Designing a minibinder for phosphoribosylglycinamide formyltransferase

The target is phosphoribosylglycinamide formyltransferase from Acidobacteriota, possibly a single domain of it.

Target sequence: MPVEKTILKNLRRICLALPGATETLTWGHPTFQVAGKTFSVLEVYKGELGVCMKVEKELQDIFLEDSRFFRTPYIGKHGWVTLRVYAACLDWKEIAQLIRGSYRLVRPEKLPVPKARRIVR

Starting binder sequence: SSEERSQERLRELKALLQTIRDPEDRREFISFIPQFAILRLLGEPEALAEIGKAAMAFAARVLERQRRQ

Predicted starting complex, target first:
């Protein structure tokens, strides 16, 4: 199975388990939103498949010291990073935690913390 | 409070990163800090304690090696 299909299947499992999360397309890229706000995107940028996620702005530089990440174009100034997903071994527990973090940063304050459904390990 | 304790641990981890010299050790240690920060944000105290303990143990091993060199 192509790596992109496997990545998307895992992303859907993680993202759509989050309260109020929906999937759409942004310029043909699978996009996951809560209350109309994007918290993750699967995209190809300059030939690299990546998962875009928001992180705490003050920690962004630490994420970027890890070569698995690069600053997301255009919106990177708002705390966005892209994880390169064609590495040989992906840590889906880590990716799920990263996605939950992005969701938490993006979601409206009124939604409950996503503990109603455990994130798959 | 547990929030204050975890914030202090995060500051400690960020400071430890600055003392690690070997590029490979630095790359491995860097992964602990985002994980700790996210688990703190998500409010998962058992996982938070586990990752913090692992990060401190790793840093201790690295710094001991650095002292021997």
């Amino acid at each position: 199975m192509p790596v992109e299909k496997t990545i998307l299947k895992n992303l859907r499992r993680i993202c759509l388990a989050l309260p109020g999360a929906t999937e759409t397309l942004t310029w043909g890229h699978p996009t996951f939103q809560v209350a109309g706000k994007t918290f993750s995107v699967l995209e190809v940028y300059k030939g690299e498949l990546g998962v875009c996620m928001k992180v705490e702005k003050e920690l962004q530089d630490i994420f970027l010291e890890d070569s698995r990440f690069f600053r997301t174009p255009y919106i990177g100034k708002h705390g966005w990073v892209t994880l390169r997903v064609y590495a040989a071994c992906l840590d889906w527990k880590e990716i799920a935690q990263l996605i939950r973090g992005s969701y938490r940063l993006v979601r409206p304050e009124k939604l409950p913390v996503p503990k109603a459904r455990r994130i798959v390990r | 409070s547990s929030e204050e304790r975890s914030q202090e641990r995060l500051r400690e981890l960020k400071a430890l990163l600055q003392t690690i010299r070997d590029p490979e050790d630095r790359r491995e240690f860097i992964s602990f800090i985002p994980q700790f920060a996210i688990l703190r944000l998500l409010g998962e105290p058992e996982a938070l304690a586990e990752i913090g303990k692992a990060a401190m143990a790793f840093a201790a091993r690295v710094l001991e090696r650095q002292r021997r060199q």

Every structure here is computed rather than measured, so read each effect on binding as a prediction.

1. How does Leu39Phe/Leu41Ile/Leu42Gly/Glu44Leu change binding relative to the starting binder, our first baseline? Prediction: It erodes binding. These mutations lie in the binder's second helix and the loop after it. Neither design settles into a reliable position on the target, so there are no trustworthy contacts to explain the decline.

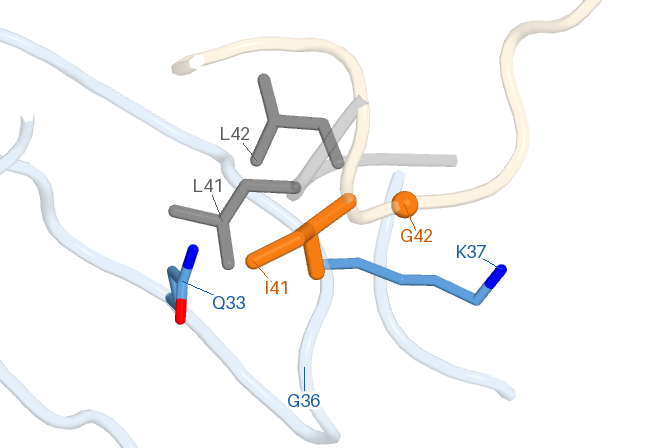
Leu41Ile and Leu42Gly near target Gln33, Gly36 and Lys37, with the old binder laid onto the new pose; in close-ups, old side chains are gray, new ones orange and target residues blue. Here and below, any dashes link polar atoms that lie close in one sampled model; the text counts only contacts that most of the models share.

2. How does Ile33Met/Ile38Asn/Arg40Asp/Leu41Met alter the interaction with the target? Prediction: The interaction is diminished. The binder's second helix trades a hydrophobic residue for a polar one at position 38 and reverses its charge at 40. Its placement remains uncertain, and no single mutation can be blamed.

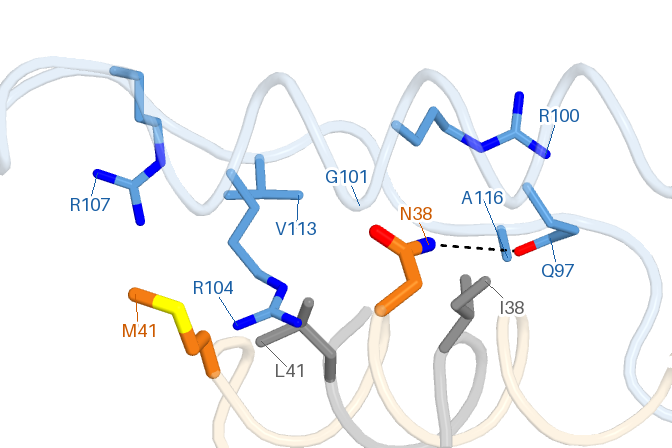
Ile38Asn and Leu41Met with target Gln97, Arg100, Gly101 and Arg104 among the residues drawn.

3. Does Lys14Leu/Ala37Glu/Leu42Ala/Glu44Arg compromise binding relative to the baseline? Prediction: Yes, it compromises it. The changes span the binder's first helix, second helix and following loop, and each alters charge or size. With no dependable model of the complex, the cause stays unknown, and the starting design remains the baseline.

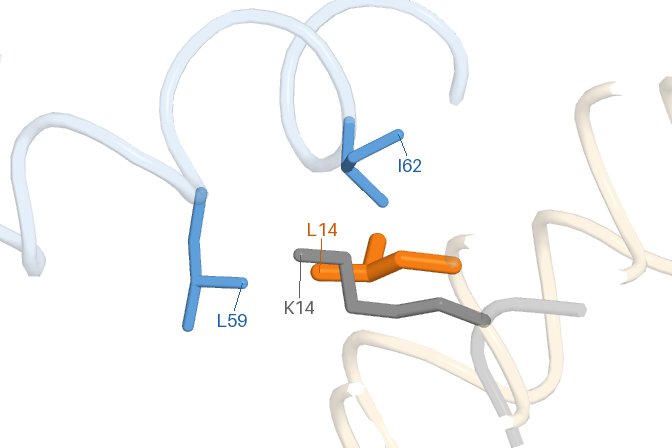
Lys14Leu beside target Leu59 and Ile62.

4. Would Gln35Arg disrupt binding? Prediction: No, binding looks about the same. Arginine adds a positive charge to the binder's second helix, but the binder still finds no definite docking position. This says little about what the charge could do in a settled interface, and the mutation is not kept.

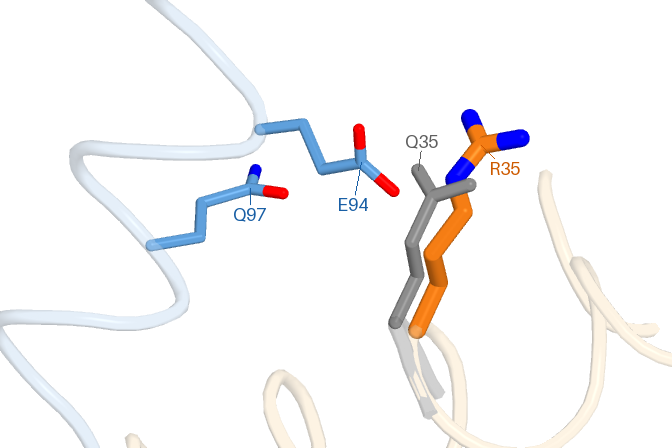
Gln35Arg near target Glu94 and Gln97.

5. Is Ile38Val an upgrade? Prediction: Yes, an upgrade, and it becomes the baseline. The binder now docks in a well-defined way, with Val38 of its second helix nestled against Phe63, Gln97 and Leu98 on the target's helices. Valine keeps isoleucine's branched, hydrophobic character with one carbon less. Perhaps this largely nonpolar patch has room only for the smaller residue, though the earlier model is too uncertain to show a clash.

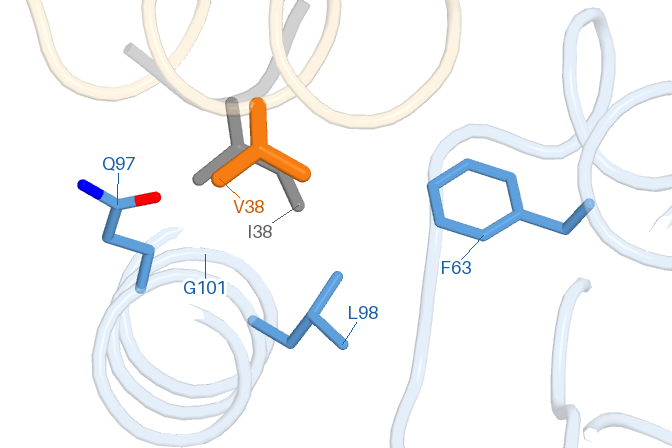
Ile38Val among target Phe63, Gln97, Leu98 and Gly101.

6. Might Gln35Arg, made on this baseline, be expected to bind more poorly? Prediction: No; it should bind better, and it is carried forward. Gln35 only grazes target Glu94, whereas Arg35 lies against it, forms a salt bridge with target Asp91 and hydrogen-bonds to target Gln97. Binder Leu39 also comes to rest on Gln97. A long, positive side chain suits this acidic stretch, and the contrast with variant 4 suggests that it helps only once the helix is seated.

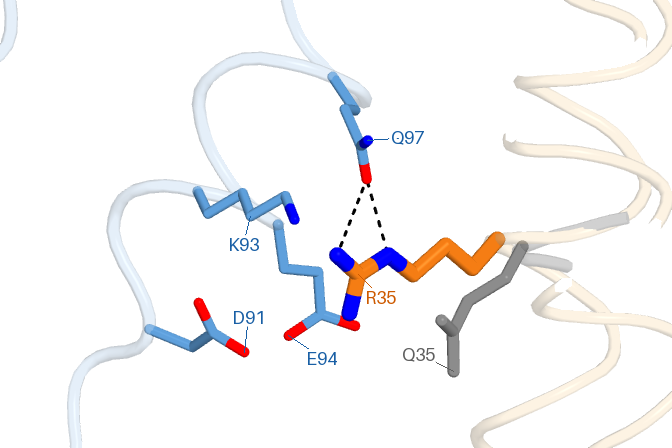
Gln35Arg with target Asp91, Lys93, Glu94 and Gln97.

7. What does Leu41Asp do to binding? Prediction: It erodes binding severely. Leu41, late in the binder's second helix, sits against target Gly101, Arg104 and Leu105; with aspartate there, the model no longer places the binder reliably. Even with an arginine nearby, a short, charged side chain is probably a poor substitute for hydrophobic cover over Gly101 and Leu105.

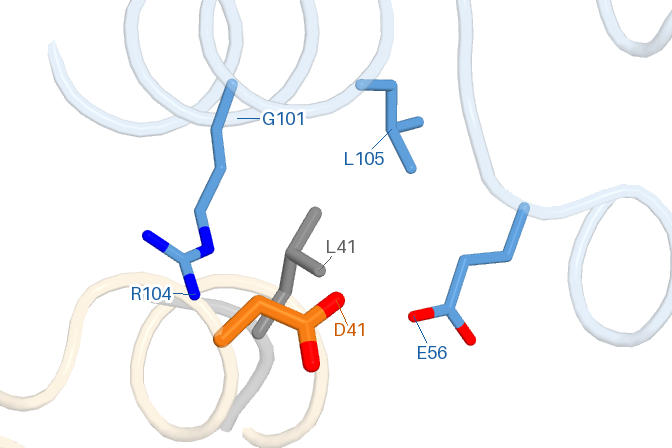
Leu41Asp with target Glu56, Gly101, Arg104 and Leu105.

8. How does Lys14Trp/Ile33Trp/Leu39Asp/Leu42Trp affect the interaction? Prediction: The interaction is greatly diminished. In the baseline, binder Lys14 and Ile33 lean on target Ile62, Leu39 on target Gln97, and Leu42 on target Arg100 and Gly101. The variant loses its defined docking altogether. Bulky tryptophans may crowd the interface, and aspartate removes a nonpolar contact, but their effects cannot be separated.

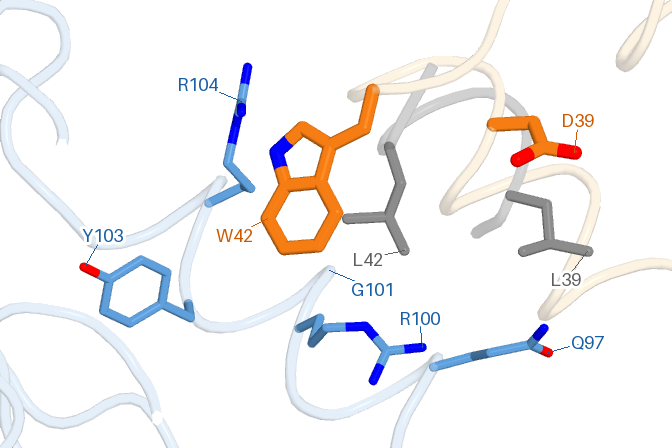
Leu42Trp and Leu39Asp with target Gln97, Arg100, Gly101, Tyr103 and Arg104.

9. Does Ile30Val compromise binding? Prediction: No, it's an improvement, and it joins the baseline. Position 30, early in the binder's second helix, touches target Glu65 and Asp66 both before and after the change. A smaller side chain may fit more comfortably against them, but the contacts themselves do not account for the gain.

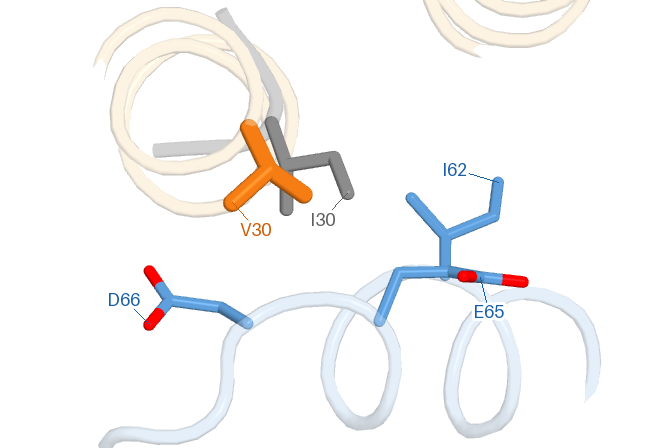
Ile30Val beside target Ile62, Glu65 and Asp66.

10. Would Pro34Gly disrupt binding? Prediction: Yes, binding is weakened. Pro34, midway along the binder's second helix, fits against target Phe63, Asp66 and Phe69, while glycine only brushes Phe63. Elsewhere, binder Arg26 gains a salt bridge with target Glu65, and Val30 shifts from Glu65 to target Ile62. However, binder Ala37 leaves Phe63, Arg40 loses its salt bridge with target Glu56, and Arg27 approaches the like-charged target Arg68. Removing the side chain likely leaves a gap and loosens the helix.

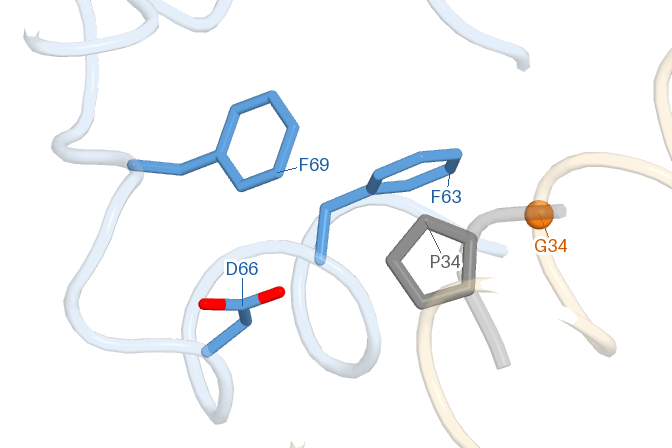
Pro34Gly with target Phe63, Asp66 and Phe69.

11. Is Ser31Gln an upgrade? Prediction: Yes, an upgrade, and it is kept. Ser31, on the binder's second helix, hardly reaches target Asp66, Arg68 and Glu94. Glutamine settles against Arg68, in a target loop. Its extra length plausibly closes the distance while remaining polar enough for these charged surroundings.

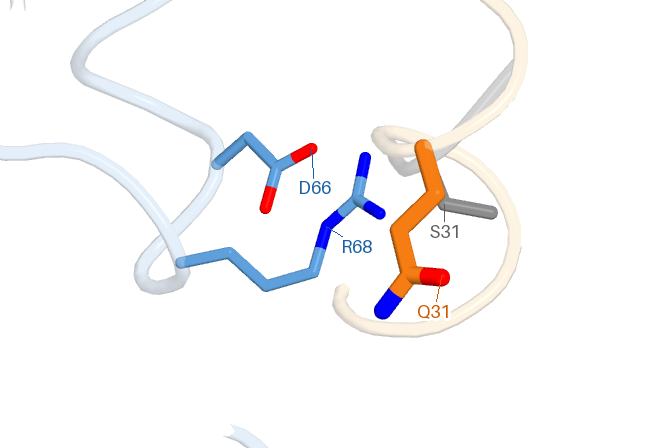
Ser31Gln near target Asp66 and Arg68.

12. Might the Leu41Val variant bind more poorly? Prediction: Yes, much poorer binding is expected. Leu41 contacts target Glu56, Gly101, Arg104 and Leu105, and also makes a backbone hydrogen bond to Arg104. Valine merely skims Glu56 and Arg104. Binder Ala37 moves from target Phe63 to Leu59, and binder Glu50 pairs with target Lys93, but binder Leu10 and Pro34 lose hold of target Leu59 and Phe69, respectively. With these neighbors, valine seems too short to keep the helix seated as before.

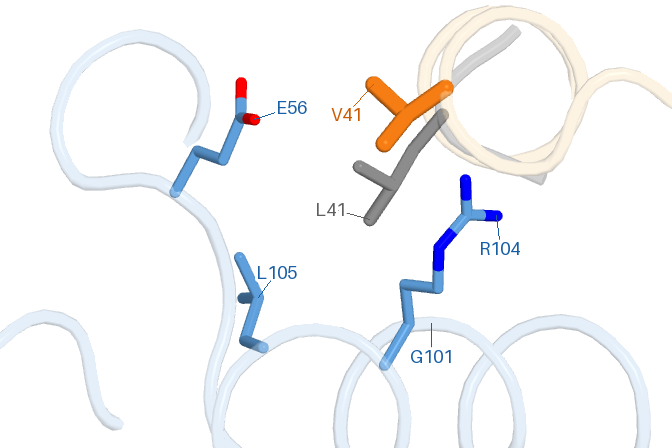
Leu41Val with target Glu56, Gly101, Arg104 and Leu105.

13. How does Gln18Arg change binding? Prediction: It leaves binding about as is, and the baseline stands. From the binder's first helix, glutamine and arginine alike make only glancing contact with target Glu65, although binder Pro34 picks up a contact with target Asp66. No salt bridge forms, which suggests that an opposite charge nearby is of little use unless it is positioned to pair.

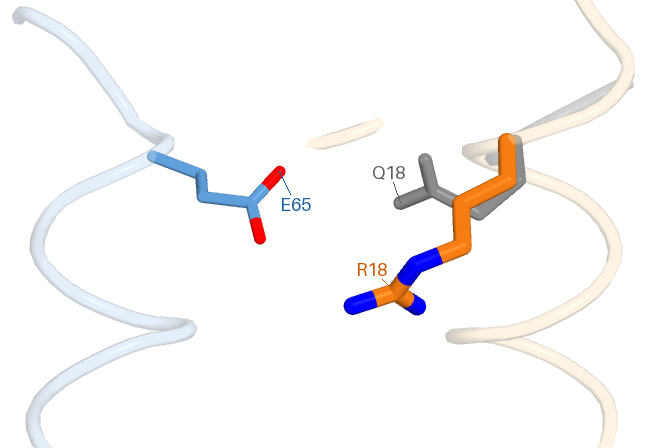
Gln18Arg near target Glu65.

14. How does Val30Tyr alter the interaction? Prediction: The interaction is sharply diminished. Val30 tucks against target Glu65 and Asp66, whereas tyrosine leaves the binder without a credible docking position. Since valine also outperforms isoleucine here, the likely lesson is that space is tight and an aromatic ring does not fit.

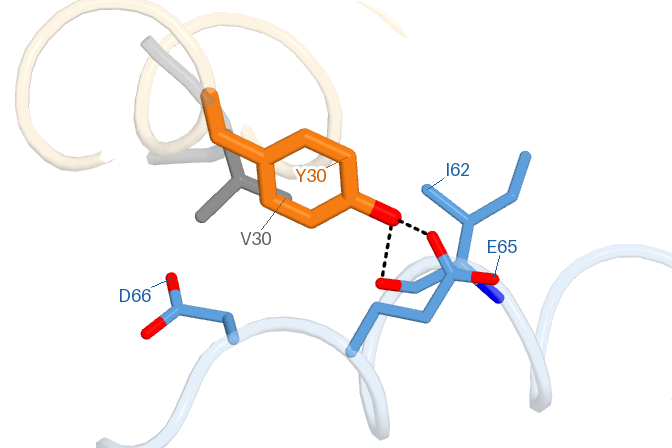
Val30Tyr beside target Ile62, Glu65 and Asp66.

15. Does Leu42Phe compromise binding? Prediction: Yes, it compromises it badly. At the end of the binder's second helix, both side chains lie against target Arg100, Gly101 and Arg104. The losses appear farther away: binder Arg35 gives up its salt bridge with target Asp91 and its hydrogen bond to target Gln97, and binder Ala37 leaves target Phe63. The larger, rigid ring may nudge the helix enough to break these contacts.

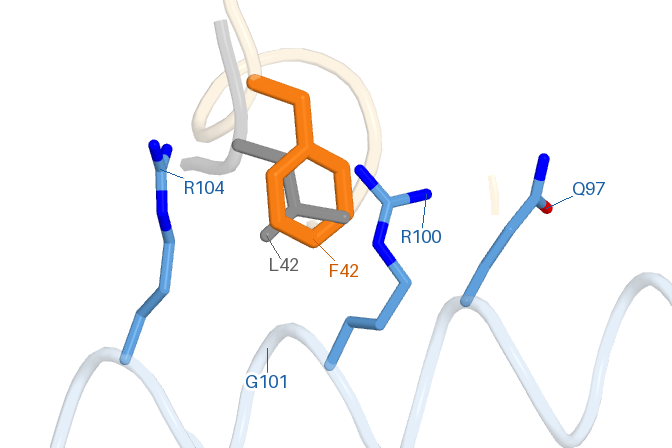
Leu42Phe with target Gln97, Arg100, Gly101 and Arg104.

16. Would Lys14Leu/Pro34Gln/Leu41Val/Gly43Glu disrupt binding? Prediction: No, it enhances binding, and all four mutations enter the baseline. Leu14 keeps lysine's contact with target Ile62, now with a fully nonpolar side chain. Where proline touches target Phe63 and Phe69, Gln34 lies against Ile62 and Phe63 and hydrogen-bonds to both the Ile62 backbone and target Asp66. Loop position 43, previously without a steady partner, forms a salt bridge with target Arg104. Val41 retains leucine's contacts with target Glu56, Gly101, Arg104 and Leu105, while the backbone hydrogen bond to Arg104 passes to binder Leu42. Binder Val30 trades Asp66 for Ile62, Gln31 leaves target Arg68, and Arg35 loses its bridge to target Asp91. No single mutation can take the credit. Valine at 41 is harmful alone in variant 12, so its new neighbors presumably help it fit.

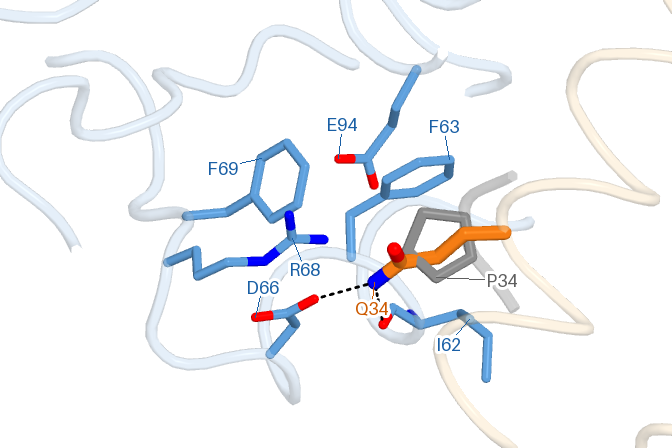
Pro34Gln with target Ile62, Phe63, Asp66, Arg68, Phe69 and Glu94.

17. Is Leu48Ala an upgrade? Prediction: No, a steep downgrade. Position 48 is in the binder's third helix, and neither residue makes lasting contact with the target. Yet the binder shifts: Val30 loses target Ile62 and Glu65, and Gln34 loses its hydrogen bond to the Ile62 backbone. Leu48 may support the binder's own fold, and through it the position of the binding helix.

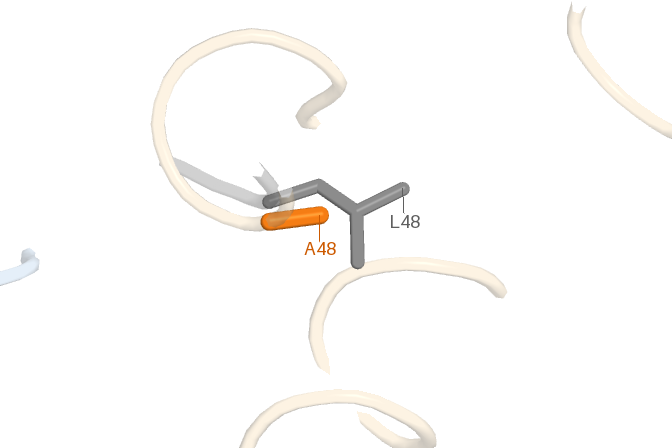
Leu48Ala, with the old binder laid onto the new pose and no target residue close enough to draw.

The best design is variant 16, which carries Lys14Leu/Ile30Val/Ser31Gln/Pro34Gln/Gln35Arg/Ile38Val/Leu41Val/Gly43Glu. It is predicted to bind far better than the starting design, with a confidently modeled interface.

Final binder sequence: SSEERSQERLRELLALLQTIRDPEDRREFVQFIQRFAVLRVLEEPEALAEIGKAAMAFAARVLERQRRQ

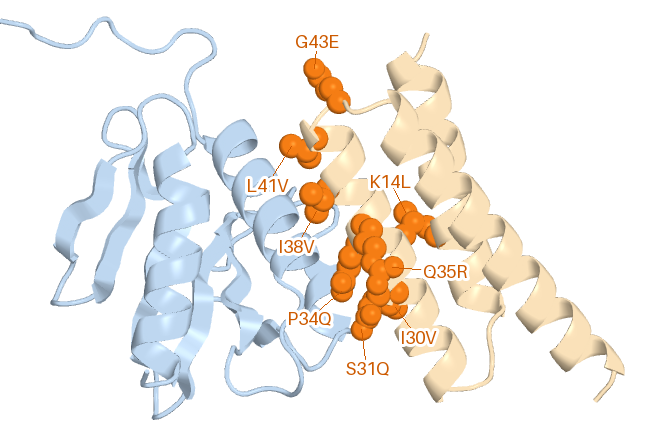
The whole final complex, with the target pale blue, the binder pale orange and the side chains that differ from the start as orange spheres.

What does this target want? The predictions favor a helix that lays modestly sized hydrophobic side chains across the target's helices. Binder Val38 meets target Gln97 and Leu98, Val41 covers Gly101 and Leu105, and Leu42 rests on Arg100 and Gly101. Leucine is the safer choice at 41 unless valine comes with its companion mutations. Binder Leu14, Val30 and Ile33 gather around target Ile62, with Leu10 on target Leu59. Position 34 appears to need a side chain that reaches target Phe63, and glutamine adds hydrogen bonds there.

Around this core, the models favor complementary charges: binder Arg26 with target Glu65, Arg40 with Glu56, Glu43 with Arg104, and Glu44 with Arg100. Binder Arg35 and Gln31 each improve predicted binding when introduced, though neither is among the main contacts of the final model.

The predictions argue against aromatic bulk at binder positions 30 and 42, isoleucine in place of valine at 38, aspartate at 41 and glycine at 34. They also favor keeping Leu48, which seems to matter without holding the target itself.